The starting design is a 92-residue minibinder that lays its second and third helices against the Letm1 RBD domain of LETM1 domain-containing protein 1 from Xenopus tropicalis. All structures and outcomes described here are computed predictions, and none comes from an experiment.

Target sequence: IYHRMRVEAYPEILDGLLNAVPKLSERNLRNQMFQLCTQVQHGTHPQVENLHAVCTAFSGPPLGMKRLDVQQMKALSRVMFLTPHLPAFLLQHRLGSHICEIQNLDCALLKLGVNELSEEELKRACYIRGLNSTHLSREDCETWLHCWLQLSSMLKVSEASLLLHCMVLLSANYLQSIKQ

Starting binder sequence: SAYEEFTGLVQDELSQHEVLDLLSVARDIMGMVEKAREELDGDDAEERVAEYLGVLEAYMAHVAREIAKRNGLDEEELAPLIRRAVRAHLAQ

Predicted starting complex, target first:
């Protein structure tokens, strides 16, 4: 139920990132963002270094936390299981609050160590960060979470929008479904 | 409690989650109301507070309408219960 709602938002968020690419002022940044988004759309797991390389796109216009358009914020809210039926200022406030809480948990988790988590704790840690982890192996969840934490440890507070979008960029190609 | 009365009337999991999220929204709005009163001059503060409370009222009505529609219930019966749940939550 909620898994479907989350997964259906992933392509919407990716399209929103692609629509922002022409608005980036630097040519190299535009090329990197385009490659990143299209590779994710075509089934590739992005590497942490490639995600970090575009972090400046997410600290000001057009993709910074205070610059996201309302449709992007609504889709991101759905990934976090938060209502999208609010005006932009409240969507922004709530998304900001939730990603800040996750960043605090990331700091604590880095000190504890991913290997100290039970399988249940590991899957929940991935789940709150945007991954439908229920049917994934422990190894897949550990790999995913290590990538998330590596990126999270490299980002400044002003770059929180990139981490928020990593809920999708890191998760979109971990789908588990049997087509009918 | 009003929330427990709601869950007894509406057992749909999605609807119960929507009310819990509404309670969270209400708390966030009241925090923003308090901040506005601390940081703005009287007339500007009152205008901002009215805007925020209007958003809460509109969202409560939206939630009541959607839950009533989904569950074949009367919105006029459901809306007061949801409002009571919000008021009780904010009193804590």
């Amino acid at each position: 139920i909620y898994h479907r709602m989350r997964v259906e938002a992933y392509p919407e968020i990716l399209d929103g990132l692609l629509n922002a690419v022409p608005k980036l002022s630097e040519r190299n940044l535009r090329n990197q963002m385009f490659q990143l988004c299209t590779q994710v759309q075509h089934g590739t797991h992005p590497q942490v270094e490639n995600l970090h390389a575009v972090c400046t796109a997410f600290s000001g216009p057009p993709l910074g936390m205070k610059r996201l358009d309302v449709q992007q914020m609504k889709a991101l809210s759905r990934v976090m299981f938060l209502t999208p039926h609010l005006p932009a200022f409240l969507l922004q406030h709530r998304l900001g609050s939730h990603i800040c809480e996750i960043q605090n948990l990331d700091c604590a988790l880095l000190k504890l160590g991913v290997n100290e988590l039970s399988e249940e704790e590991l899957k929940r840690a991935c789940y709150i960060r945007g991954l439908n982890s229920t049917h994934l192996s422990r190894e897949d969840c550990e790999t995913w979470l290590h990538c998330w934490l590596q990126l999270s440890s490299m980002l400044k507070v002003s770059e929180a929008s990139l981490l928020l979008h990593c809920m999708v960029l890191l998760s979109a190609n971990y789908l588990q479904s049997i087509k009918q | 409690s009003a929330y427990e009365e709601f869950t007894g009337l509406v057992q749909d999991e999605l609807s119960q989650h929507e009310v819990l999220d509404l309670l969270s929204v209400a708390r966030d709005i009241m925090g923003m109301v308090e901040k506005a009163r601390e940081e703005l001059d009287g007339d500007d503060a009152e205008e901002r507070v009215a805007e925020y409370l209007g958003v809460l009222e509109a969202y409560m009505a939206h939630v009541a309408r959607e839950i009533a529609k989904r569950n074949g219930l009367d919105e006029e019966e459901l809306a007061p219960l949801i409002r009571r749940a919000v008021r009780a939550h904010l009193a804590q």

On binder helix 2, D21, S24 and D28 surround target R94 with two salt bridges and a hydrogen bond, and D21 also bonds to the backbone of target T83. Binder V25 lies against target L86 and R94, while I29 meets target L90, M32 meets target F89 and H93, and H17 reaches target Y2. On helix 3, binder Y52 and V55 together cover target P87 and F89, and Y59 and H62 face the target loop carrying T83, H85 and L86.

## Mutant 1: positions 17 and 59

Changing H to M at position 17 and Y to V at position 59 gives a far poorer predicted binder than the starting design. Originally, H17 rests on target Y2, and Y59 hydrogen-bonds to target T83 while covering the neighbouring loop. Valine has neither the reach nor the hydroxyl of tyrosine, but the mutant cannot be placed reliably on the target, and neither substitution can be blamed alone.

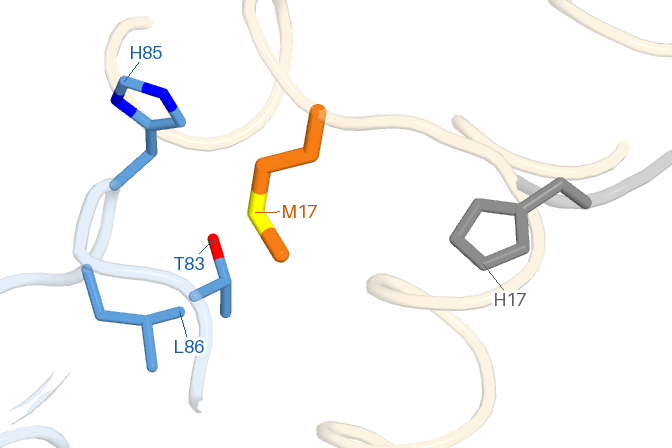
H to M at position 17 near target T83, H85 and L86, with the old binder overlaid on the new pose, the old side chain gray, the new one orange and target residues blue. These views use one predicted model apiece and draw its polar contacts as dashes; the text counts only contacts that most of the models share.

## Mutant 2: position 55

With V to W at position 55, the modelled interaction gets much weaker. Valine sits against target P87 and F89, whereas tryptophan leaves F89 and touches L86, P87 and L90. Further along helix 3, binder Y59 stops packing against target T83, and binder H62 loses target H85. The large indole probably disturbs how the helix lies along the loop.

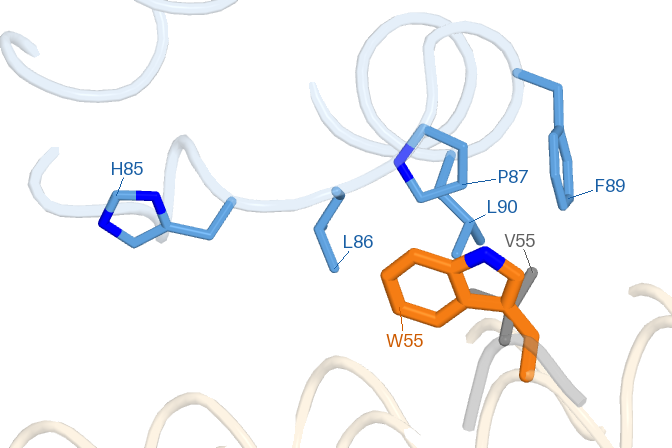
V to W at position 55, with target L86, P87, F89 and L90.

## Mutant 3: positions 21 and 25

Together, D to N at position 21 and V to Y at position 25 are predicted to weaken binding greatly. Both original residues touch target R94. Asparagine lacks the charge for a salt bridge, and tyrosine may be too large for the space beside target L86. These remain inferences, since no dependable bound arrangement emerges.

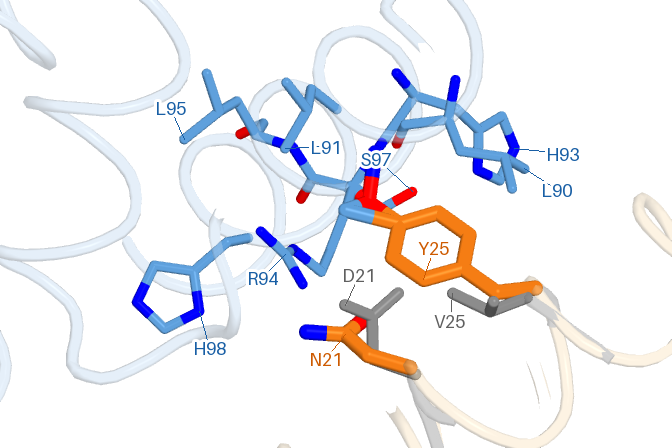
V to Y at position 25 and D to N at position 21 near target L90, H93 and R94, with the old binder overlaid on the new pose.

## Mutant 4: position 62

Substituting H to N at position 62 leaves predicted affinity about the same. Histidine leans on target H85, while asparagine finds no lasting partner. Binder H17 also loses target Y2, and binder D21 loses target T83, so the design appears to tolerate some loosening here. The substitution is not kept.

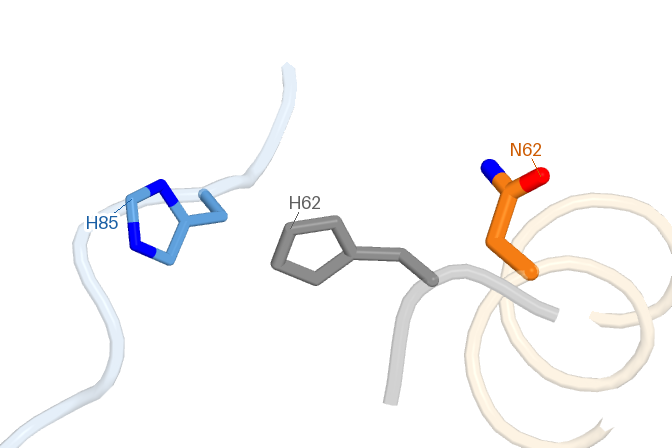
H to N at position 62, beside target H85.

## Mutant 5: position 62

Predicted affinity decreases sharply with H to I at position 62. Like asparagine, isoleucine gives up target H85, and binder D21 again loses its bond to the backbone of target T83. This time, however, D21 also loses its salt bridge to target R94. That difference may explain the cost, perhaps because the branched side chain shifts how the binder sits.

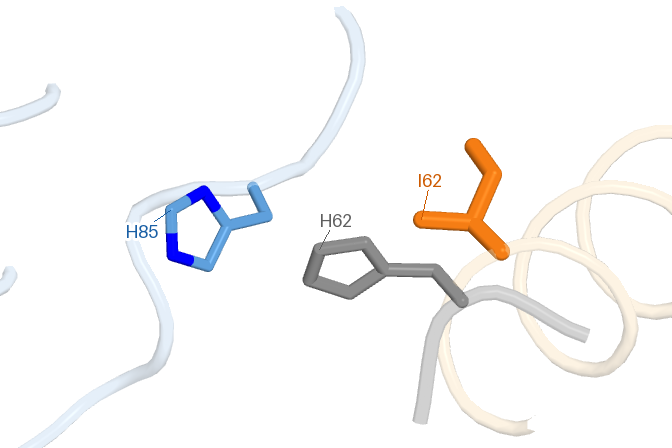
H to I at position 62, beside target H85.

## Mutant 6: position 59

The substitution Y to E at position 59 produces a better predicted binder. Glutamate preserves the hydrogen bond to target T83 and the contact with L86, but sheds the packing of tyrosine against target T83 and H85. A flexible carboxylate may suit this partly polar loop better than a bulky ring does. This mutant becomes the best design so far, and E59 is carried forward.

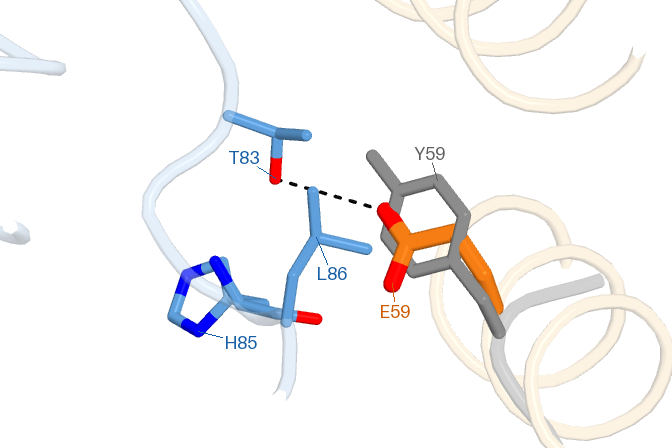
Y to E at position 59, with target T83, H85 and L86.

## Mutant 7: position 21

After D to Q at position 21, the modelled interaction is essentially unchanged. The longer glutamine bonds to the backbone of both target F81 and T83 and touches L82, but the salt bridge to target R94 becomes a hydrogen bond. Elsewhere, contacts form with target I1 and Y2, while binder H17 and E59 lose their bonds to the target loop. Gains and losses seem to cancel, and D21 stays.

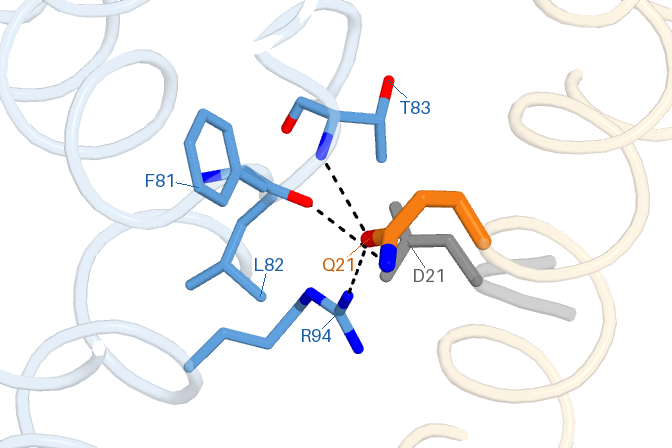
D to Q at position 21, with target F81, L82, T83 and R94.

## Mutant 8: positions 14 and 62

Combining L to W at position 14 with H to Y at position 62 is predicted to strengthen binding. Leucine only grazes target Y2, whereas the broad indole lies against both Y2 and M5. Tyrosine keeps the packing against target H85 and adds a hydrogen bond to it. Either the extra nonpolar contact or the new bond could contribute, and both substitutions join E59 in the best design so far.

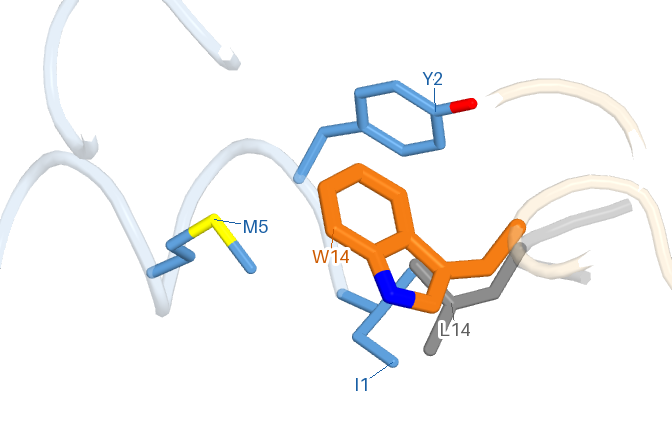
L to W at position 14, with target I1, Y2 and M5.

## Mutant 9: position 60

Changing M to Q at position 60 makes little difference to predicted affinity. Neither side chain holds a contact with the target. Binder E13 gains target Y2, and binder W14 gains target I1 and F81, but these additions bring no evident benefit, and M60 is retained.

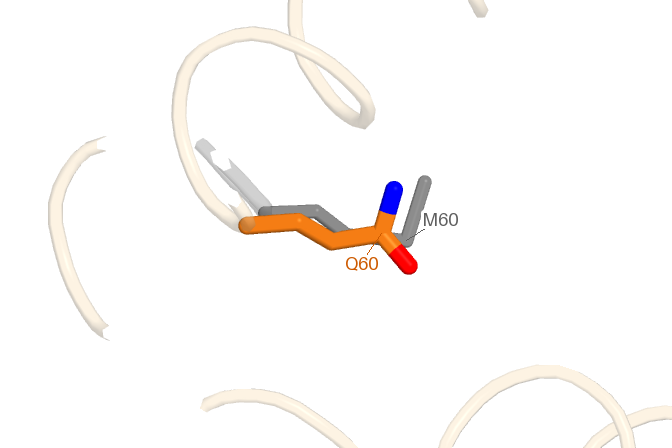
M to Q at position 60, with no target residue close enough to draw.

## Mutant 10: positions 14 and 38

The mutant with W to Q at position 14 and E to A at position 38 is about as good a predicted binder as the best design so far. Glutamine touches target I1 in place of Y2 and M5, and position 38 stays out of contact. The tolerated loss of the indole suggests that this edge of the interface does not require an aromatic residue. Neither substitution is adopted.

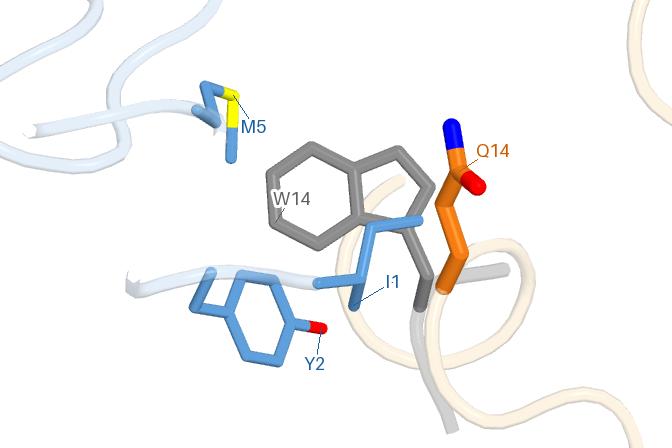
W to Q at position 14, with target I1, Y2 and M5.

## Mutant 11: position 62

With Y to R at position 62, the modelled interaction holds steady. Arginine still lies against target H85, but its hydrogen bond goes to target T83 instead. A long polar side chain can apparently stand in for tyrosine at this loop, although Y62 remains in the design.

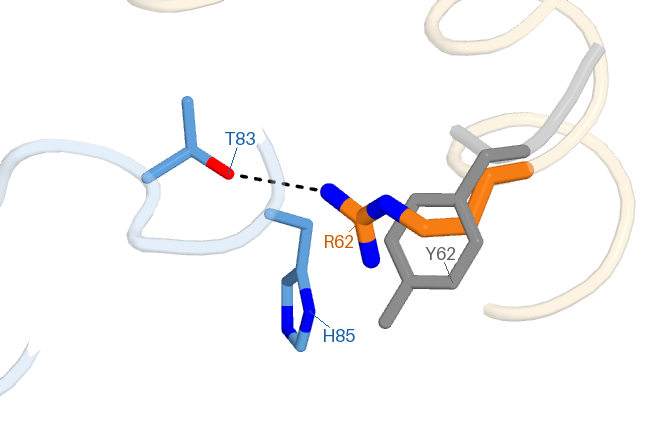
Y to R at position 62, with target T83 and H85.

## Mutant 12: positions 14 and 36

Pairing W to E at position 14 with A to V at position 36 yields a poorer predicted binder. Glutamate trades target Y2 and M5 for I1, just as glutamine does without penalty, and position 36 has no stable target contact before or after. The contacts therefore do not explain the decline. The negative charge at 14 may be unfavourable, or the branched valine may strain helix 2.

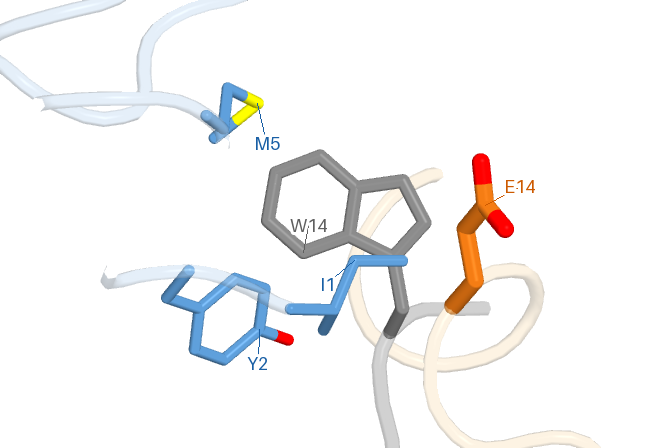
W to E at position 14, with target I1, Y2 and M5.

## Mutant 13: positions 12 and 32

When D to S at position 12 accompanies M to F at position 32, predicted affinity increases. Phenylalanine keeps the contacts of methionine with target F89 and H93 and adds L90, while binder W14 gains target F81. A flat ring plausibly fills this largely nonpolar patch more completely. Position 12 lies in a binder loop without lasting target contact, though an indirect contribution cannot be excluded. Both substitutions enter the best design so far.

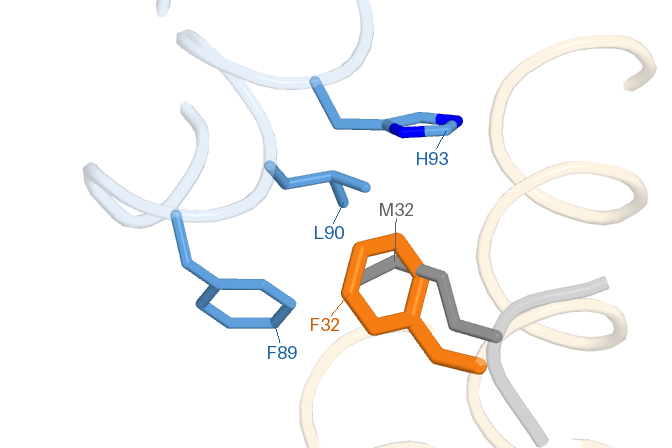
M to F at position 32, with target F89, L90 and H93.

## Mutant 14: positions 32 and 52

The substitutions F to I at position 32 and Y to F at position 52 are predicted to weaken binding. Isoleucine keeps only target H93, losing F89 and L90, whereas either ring at position 52 rests on target F89. Binder E59 also loses its bond to target T83. The reduced coverage by the shorter side chain at 32 seems the likelier cause.

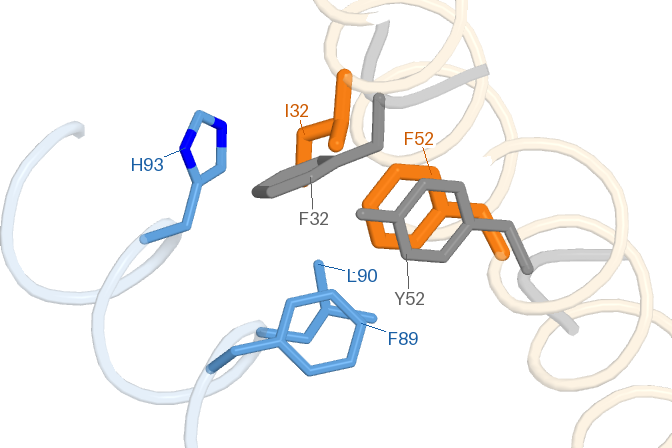
F to I at position 32 and Y to F at position 52, with target F89, L90 and H93.

## Mutant 15: positions 14 and 32

With W to L at position 14 and F to W at position 32, the modelled interaction gets weaker. Leucine touches target I1 and Y2 but no longer reaches M5 or F81. Tryptophan at 32 retains target F89 and H93 yet misses L90 despite its greater size. Shape may matter more than bulk at this patch, although the two effects are not separated.

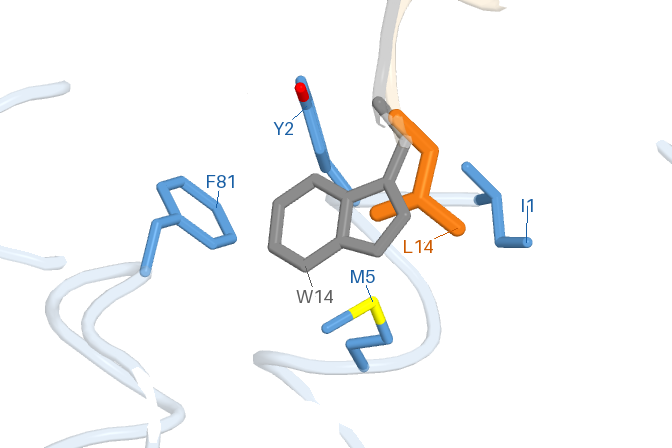
W to L at position 14, with target I1, Y2, M5 and F81.

## Mutant 16: positions 14 and 62

Introducing W to R at position 14 and Y to R at position 62 has no clear effect on predicted binding. Binder R14 gives up target M5 and F81 but stays against Y2, adding a backbone hydrogen bond to it. Binder R62 again bonds to target T83 and rests on H85. The new polar contacts may compensate for the missing rings, and the best design so far is unchanged.

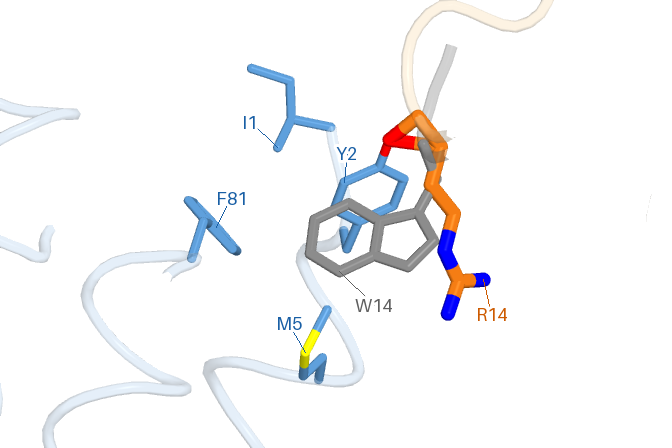
W to R at position 14, with target I1, Y2, M5 and F81.

## Mutant 17: positions 14 and 25

Changing W to V at position 14 and V to W at position 25 makes a much poorer predicted binder. No trustworthy pose is obtained, so the new contacts are unknown. Binder V25 normally sits against target L86 and R94, where an indole would probably crowd the centre of the interface. The similar result for the mutant carrying tyrosine at 25 supports this reading.

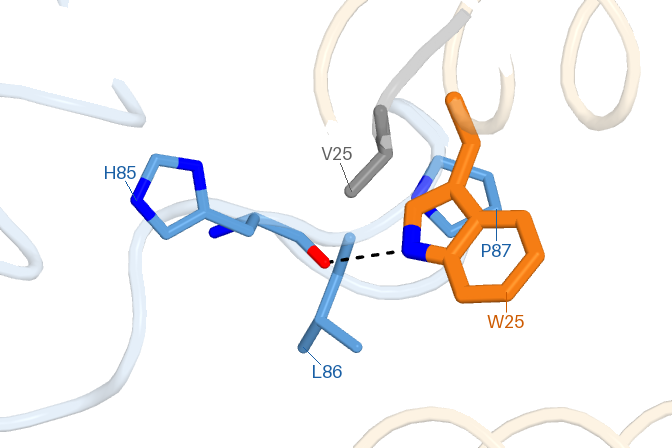
V to W at position 25 near target H85, L86 and P87, with the old binder overlaid on the new pose.

## Mutant 18: positions 14 and 52

The combination of W to V at position 14 and Y to F at position 52 leaves predicted affinity roughly level, and is not kept. Valine touches only target I1 instead of Y2, M5 and F81, and phenylalanine maintains the contact with target F89. Because these substitutions are tolerated here, tryptophan at 25 is the probable cause of the loss in mutant 17, as is isoleucine at 32 in mutant 14.

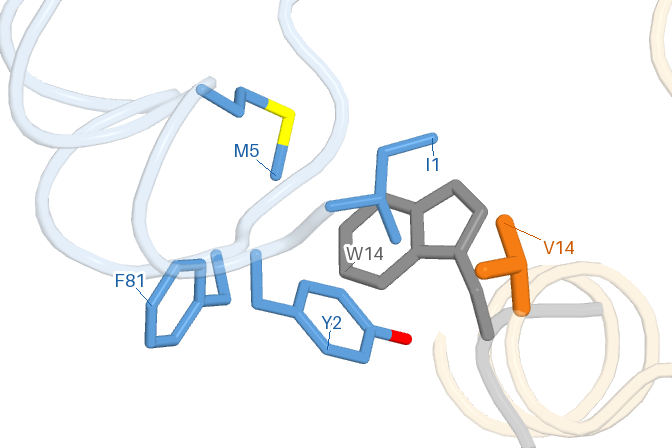
W to V at position 14, with target I1, Y2, M5 and F81.

## Mutant 19: positions 14 and 59

Following W to Y at position 14 and E to L at position 59, predicted affinity decreases. Tyrosine meets target I1 and Y2 but loses M5 and F81. Leucine cannot hydrogen-bond to target T83 through its side chain and only skims the loop. Since position 14 accepts varied residues, leucine is the likelier cause. The bond to T83 also disappears without penalty in mutants 7 and 18, so lost packing against target L86 may matter as well.

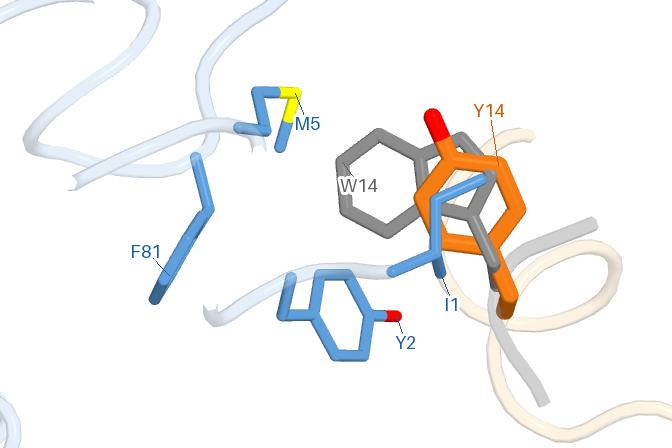
W to Y at position 14, with target I1, Y2, M5 and F81.

## The final design and what the target favours

The best design overall is mutant 13, a far better predicted binder than the starting design, with a confidently modelled interface. It carries D to S at position 12, L to W at position 14, M to F at position 32, Y to E at position 59 and H to Y at position 62.

Final binder sequence: SAYEEFTGLVQSEWSQHEVLDLLSVARDIMGFVEKAREELDGDDAEERVAEYLGVLEAEMAYVAREIAKRNGLDEEELAPLIRRAVRAHLAQ

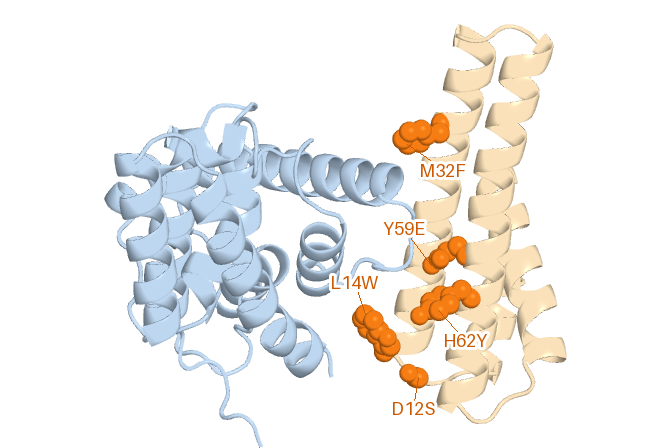
The whole final complex, with the target pale blue, the binder pale orange and the side chains that differ from the start as orange spheres.

The predictions favour a binder that surrounds target R94 with acidic and polar groups, as D21, S24 and D28 do, with glutamine an acceptable alternative at 21. The neighbouring nonpolar surface of the target is covered by compact residues at binder positions 25, 29 and 55, an aromatic ring at 52, and phenylalanine at 32, which spans target F89, L90 and H93. Along the target loop from T83 to L86, the favoured side chains combine packing with hydrogen bonding: glutamate at binder position 59, and tyrosine or arginine at 62. Tryptophan at 14 covers target Y2, M5 and F81, but mutants with glutamine, arginine or valine there fare about equally well.

The predictions argue most strongly against large aromatic residues at binder positions 25 and 55 and isoleucine at 62. They also disfavour isoleucine or tryptophan at 32, aliphatic residues at 59 and possibly glutamate at 14, although these warnings, like the one for position 25, rest on paired substitutions.